Student: The target is a SWIM-type domain-containing protein from Halobacteria: MNIDEKTIRNLCTDPAFERGQKYRNEGRIQRIERFDVVATAIVQGSSQYDVTVERGEGTIDARCTCPYDGAGECKHVVAVLLDVAADTPRDESERVESALQNVSADGLRTFLRDVLAEHPDLRDRFLARFGDTCKSVEEYRVEIEQLFDRHAQDYPVVTDAIDFSHFFELAERYHERERYLKAATVYRALFEGIDNNGVRIDAAYDHYAKALQSALDGYVKCVLAADPDQGEFEKYISVLEDQAASEHSANTEQFYRAIDDLEERR

The starting design is an 86-residue minibinder: MDLIILIIALLIAFRRSVRWYRRRSRELRENYRRASKRMNPDERKKLRKYFIRSLAKNTNIFFKRLIAHFDYIFRIFNRYLRRRRR

The two are predicted to dock like this:
Amino acid sequence: MNIDEKTIRNLCTDPAFERGQKYRNEGRIQRIERFDVVATAIVQGSSQYDVTVERGEGTIDARCTCPYDGAGECKHVVAVLLDVAADTPRDESERVESALQNVSADGLRTFLRDVLAEHPDLRDRFLARFGDTCKSVEEYRVEIEQLFDRHAQDYPVVTDAIDFSHFFELAERYHERERYLKAATVYRALFEGIDNNGVRIDAAYDHYAKALQSALDGYVKCVLAADPDQGEFEKYISVLEDQAASEHSANTEQFYRAIDDLEERR
Amino acid sequence: MDLIILIIALLIAFRRSVRWYRRRSRELRENYRRASKRMNPDERKKLRKYFIRSLAKNTNIFFKRLIAHFDYIFRIFNRYLRRRRR
């Protein structure tokens, strides 16, 4: 992973860059591990934040569990990138590849089965990539409601940024396999779940409006790609109409815009 | 006659938006009241700040919601008029 300071400066604001330097210099990176082009770290801020950075061809993709919603990458991502640039971690992928050369297919299947049994998030990702099943809209909505419940605790509002990336990744895996209606199910659960929890959302955050819009954009993309007949198309429209008219909705204009997108692009 | 149909649709949307506003305002007040019972005075001051901000946002959302419903109704009505001309 070759990362230079100029690239890092292009990914963030100048204030975020300076704060990232301070965080690294203060030793707030608790753990850093590398696997091929992916580095993961734990960064100590107000709480512990998980940072993942991935080097592509001329690009860097980064994720952080912090509530930062400003321009560019947050100080935690910047701190990790600066640390990787200064002192590239040992690549664990070579040891894993060496072990894989000697493992039988039955051995891999047994190990994977055990891992999937213990890790529901990996199980969901595995099924999205290889399986023929998908949870229902209701099952995904329950998971999203639980996220809101966990983050709200003692307050009637959520004051931090819930990470919805798990659901966006699931939807993308189904979309890549051309399982457009399954991807649409995940996106539908997201926009319904976020919109239904509008009373619990702190008005100071744009994070939830952006997540809602991303889910609507994904839903529109998937429905159009599925190319349903007129009767089924009207059902997908009615999902958006029902949500826009619902007693909980705070984002009616976004739903009507999504309807417009569907009708215009069909 | 066509104008009467449009006016009725707009009145229905207005009535539903007022109902939504009343219901959501009630929910916000009830959530605030329940949470405040478990809090000391300093925590109540913070909660009151969130409540006032949420109530102000709820009023803004009411108007945005109403405008969005009216705009959608106008678009459907215009589509209906085009179909009749065909």

How does it sit?

Tutor: Two helices and their connecting loop meet the target. On binder helix 1, W20 and R23 lie against the target loop around E247. Along binder helix 2, Y50 touches target V157, R53 pairs with target D202, and Y72 rests on target Y256. All structures and binding effects here, however plausible, are computed rather than measured.

Student: The first step is R23W+A68G. Binder R23 forms a salt bridge with target E247, and binder A68 touches target T252, E253 and Y256. In which direction does this push binding?

Tutor: Downward, in the prediction. No reliable pose emerges, so contacts cannot explain it. Losing a charge pair could hurt, as could putting flexible glycine in a helix.

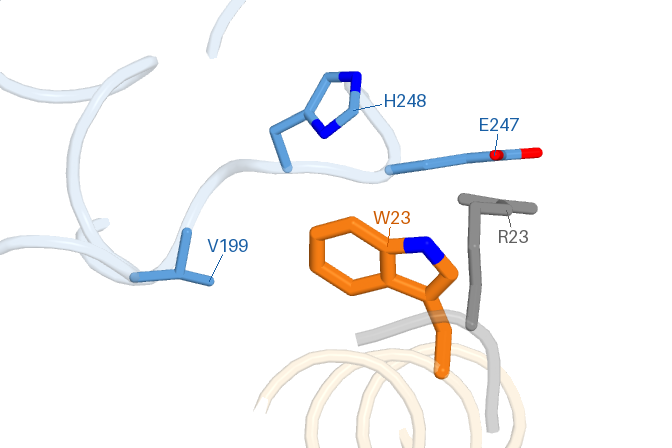
R23W, with the old side chain gray, the new one orange, and target V199, E247 and H248 blue. Throughout, dashed lines are the polar contacts of just the one model drawn; the text follows the consensus of the predictions, so the two can differ.

Student: Binder Y50 touches target V157 and T159, while binder R75 pairs with target D260. Can I order Y50F+R75K without worrying about losing binding?

Tutor: Yes, binding is predicted to improve, making this the running best. Binder F50 lies against target V157 and D202, and binder K75 bridges to both target D260 and E263. Shedding a hydroxyl or engaging another acid may help; neither is tested alone.

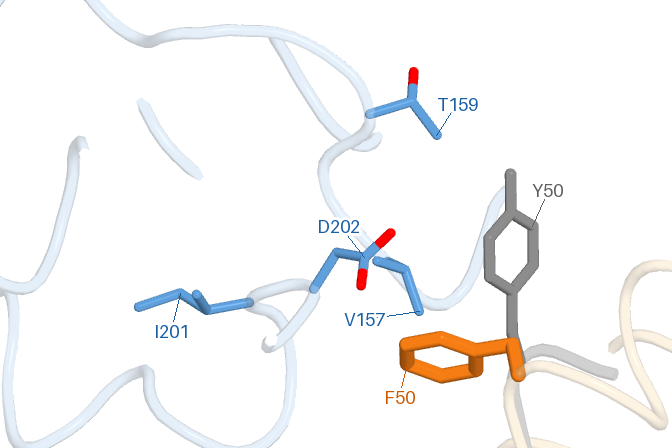
Y50F beside target V157, T159, I201 and D202.

Student: Binder R23 and R53 pair with target E247 and D202, respectively. True or false: compared with the running best, R23Y+R53Y changes binding very little.

Tutor: False; predicted binding deteriorates sharply. Binder Y23 rests on target H248, and binder Y53 only grazes target A204. Neutral rings probably cannot make up for the lost salt bridges.

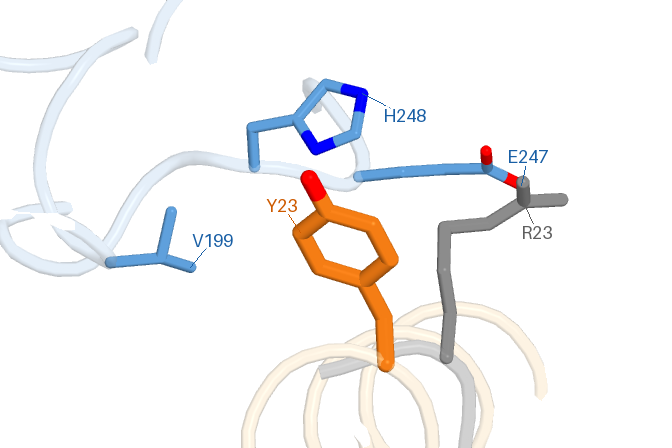
R23Y beside target V199, E247 and H248.

Student: Binder W20 hydrogen-bonds to the backbone of target E247 and S249, while binder L55 has no lasting target contact. Is W20F+L55M likely to gain or lose affinity?

Tutor: It is predicted to gain, and both substitutions carry forward. Binder F20 nestles against target H248, S249 and A250, and binder R23 gains a hydrogen bond to target H248. The smaller ring may fit this loop better, though binder M55, still off the interface, could contribute indirectly.

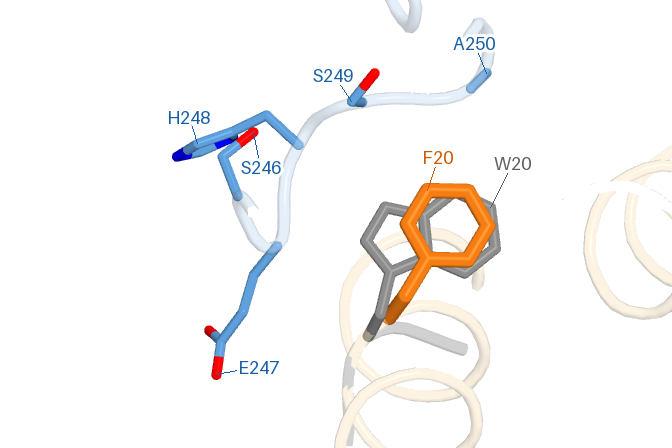
W20F beside the target loop from S246 to A250.

Student: Binder E43 hydrogen-bonds to target Y155, and binder R65 to the backbone of target A244, A245, S246 and S249. Would E43K+R65K tighten or loosen the grip?

Tutor: Tighten it, as modelled, so this becomes the running best. Binder K65 keeps the bonds to target S246 and S249 and adds one to target T252, while binder K43 hardly reaches target Y155. Lysine's compact tip may suit position 65, but either substitution could be responsible.

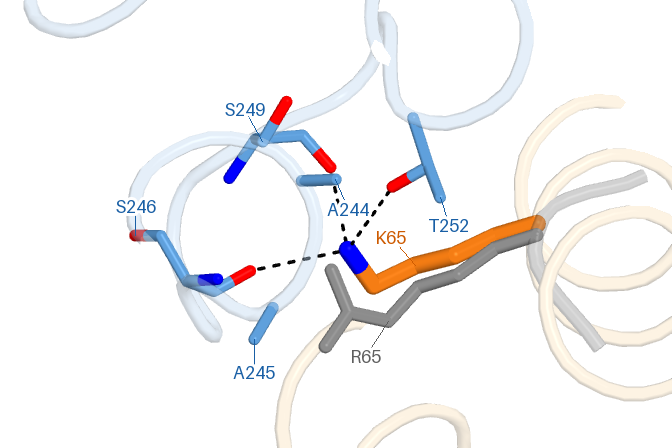
R65K among target A244, A245, S246, S249 and T252.

Student: Binder F20 lies along target E247 through A250, and binder R53 still pairs with target D202. Which way does F20H+R53W push binding?

Tutor: Steeply downward, by prediction. Binder H20 keeps those contacts and adds a hydrogen bond to the backbone of target S249, while binder W53 trades the salt bridge for contact with target A204. The lost charge pair is a plausible cause, though a more polar ring at 20 may also cost something.

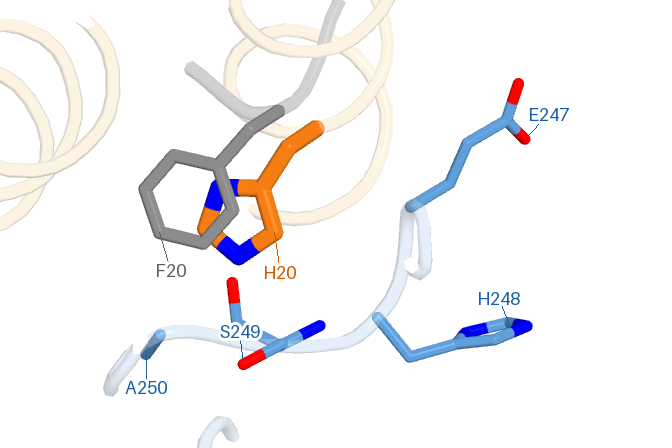
F20H beside target E247, H248, S249 and A250.

Student: Binder M39 touches target Y155. Binder Y72 hydrogen-bonds to target E241 and lies against target Y256 and I259. Could I order M39L+Y72F without fear of weaker binding?

Tutor: Yes, predicted binding holds steady, though the running best stays unchanged. Binder L39 still touches target Y155, and binder F72 keeps only target Y256. This suggests the hydroxyl's bond is dispensable.

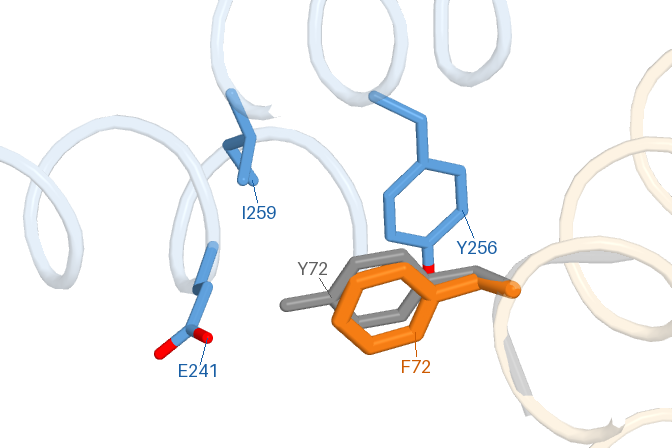
Y72F beside target E241, Y256 and I259.

Student: Binder R23 leans on and hydrogen-bonds to target H248, and binder L47 skims target Y155. True or false: R23K+L47V changes binding very little against the running best.

Tutor: True, as computed, and neither is kept. Binder K23 preserves the hydrogen bond, and binder V47 settles against target Y155. Both retain their chemical character, which probably explains it.

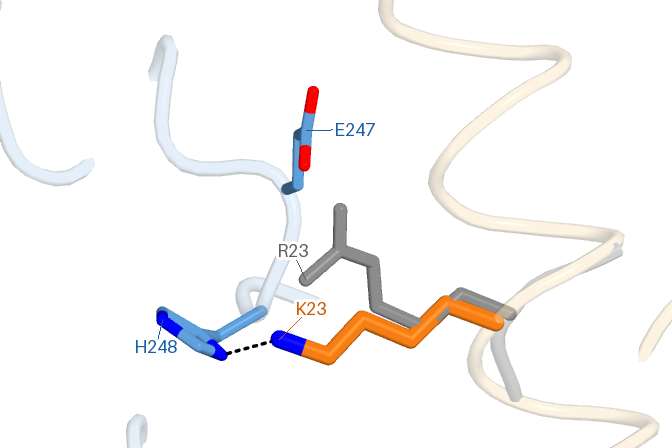
R23K beside target E247 and H248.

Student: Binder F20 covers target E247 through A250, with binder R23 bonded to target H248. Assess whether F20Q+R23M is likely to gain or lose affinity.

Tutor: It is expected to lose a great deal. Binder Q20 bonds to the backbone of target A245 and S246, and both new residues touch target E247, but binder K65 loses its bond to target T252. New hydrogen bonds apparently cannot replace the ring and the positive charge together.

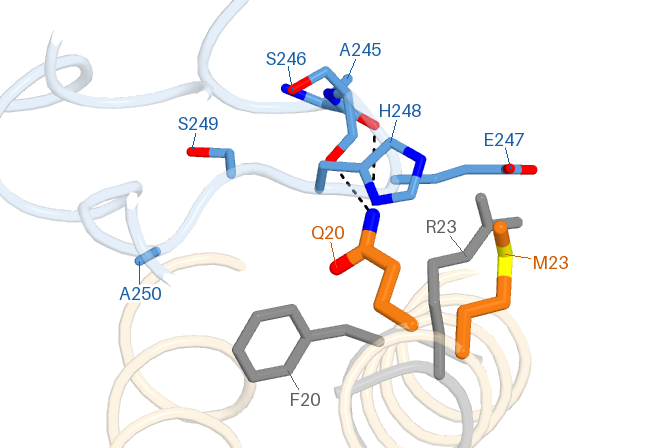
F20Q+R23M beside target A245 through A250.

Student: Binder R19 forms a salt bridge with target E247, and binder E27 just brushes target V199. Would R19E+E27M tighten or loosen the grip?

Tutor: Neither, the prediction suggests, so the running best stands. Binder E19 puts a like charge near target E247, while binder M27 makes fuller contact with target V199. Repulsion and added packing may cancel, or both may matter little.

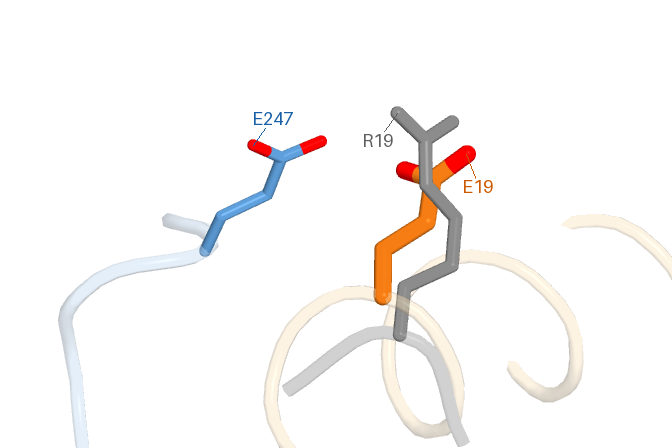
R19E beside target E247.

Student: Binder R24 hydrogen-bonds to the backbone of target G198, and both it and binder L28 touch target V199. In which direction does R24D+L28A move binding?

Tutor: Downward, as modelled. Binder D24 and A28 scarcely reach target V199, and the backbone bond disappears. New contacts with target Y155 do not rescue it. The short side chains probably leave a gap, and aspartate may suit this acidic surface poorly.

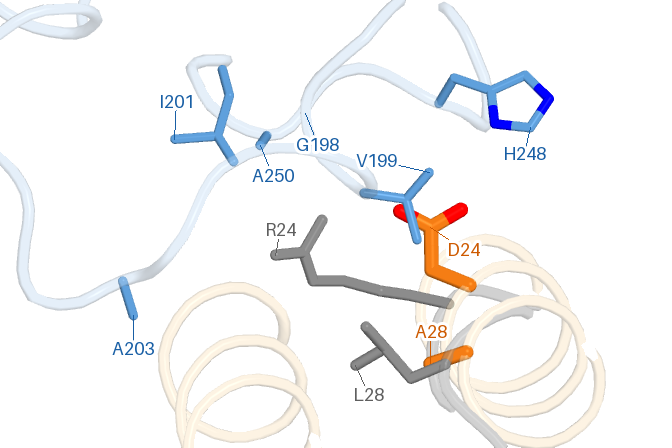
R24D+L28A near target G198, V199 and H248.

Student: Binder E27 grazes target V199, and binder N31 rests on target P156. Can I order E27Y+N31Y without risking binding?

Tutor: No, predicted binding drops. Binder Y27 meets target V199 and binder Y31 spreads over target Y155, P156 and V157, while binder A35 loses target P156. The contacts do not clearly explain the drop; two added rings may be too bulky.

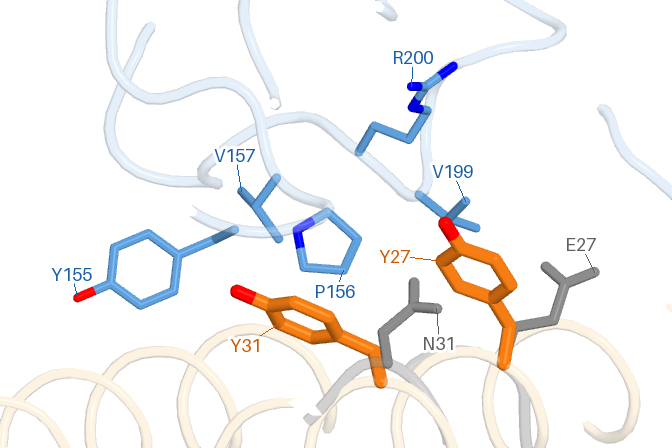
E27Y+N31Y near target Y155, P156, V157, V199 and R200.

Student: Binder N31 and A35 both touch target P156. True or false: compared with the running best, N31M+A35N changes binding very little.

Tutor: False; computed binding improves, giving a new running best. Both keep target P156, and binder M31 also reaches target R200. Binder M39 gains contact with target P156, and binder K46 makes a backbone hydrogen bond with target Y155. Flexible methionine may fit where tyrosine was awkward, although binder N35 could share the credit.

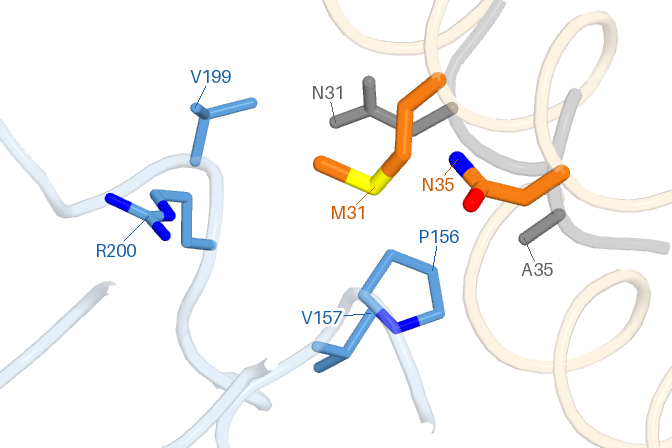
N31M+A35N near target P156, V157, V199 and R200.

Student: Binder F20 sits on target E247 through A250, and binder K43 lightly touches target Y155. Is F20Y+K43Y likely to gain or lose affinity?

Tutor: To lose it, by prediction. Binder Y20 keeps the same neighbours and binder Y43 lies against target Y155 and P156, but binder R16, R23 and L28 lose their packing against target A245, E247 and V199, respectively. Either substitution might shift helix 1.

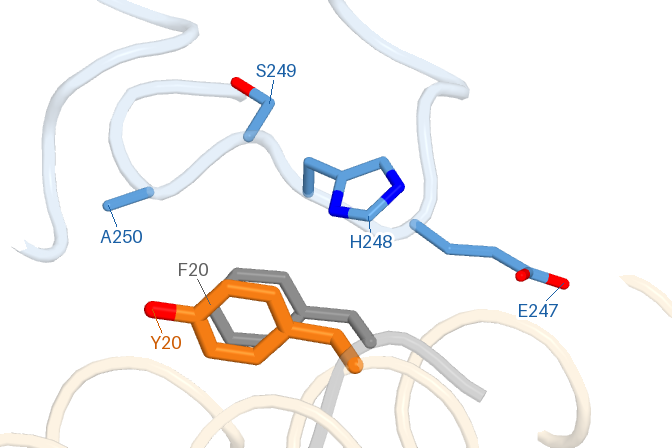
F20Y beside target E247, H248, S249 and A250.

Student: Which design is best overall?

Tutor: The one carrying W20F+N31M+A35N+E43K+Y50F+L55M+R65K+R75K. It is predicted to bind far better than the start, with a confidently modelled interface: MDLIILIIALLIAFRRSVRFYRRRSRELREMYRRNSKRMNPDKRKKLRKFFIRSMAKNTNIFFKKLIAHFDYIFKIFNRYLRRRRR

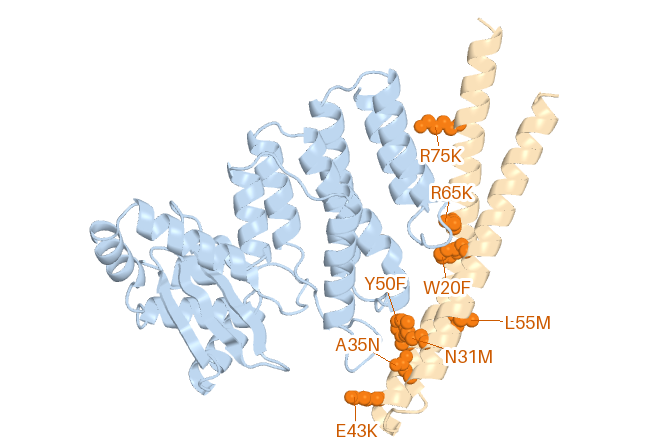
The final complex, with the target pale blue, the binder pale orange, and side chains that differ from the start as orange spheres.

Student: So what does this target want from a binder?

Tutor: Substitutions came in pairs, so individual preferences are inferences. The predictions favor positive binder residues facing its acids: arginine or lysine at 23 by target E247 and H248, arginine at 53 by target D202, and lysine at 75 by target D260 and E263.

They also favor phenylalanine at binder 20 against the target's E247 loop and at 50 against target V157, lysine at 65 bonding to the target backbone, and methionine at 31 with asparagine at 35 over target P156. Binder 24 and 28 seem to need enough length to reach target V199, while tyrosine or phenylalanine serves at 72 against target Y256.

They argue against removing the charge at binder 23 or 53, putting polar groups in place of phenylalanine at 20, placing tyrosines at both 27 and 31, and possibly using glycine at 68.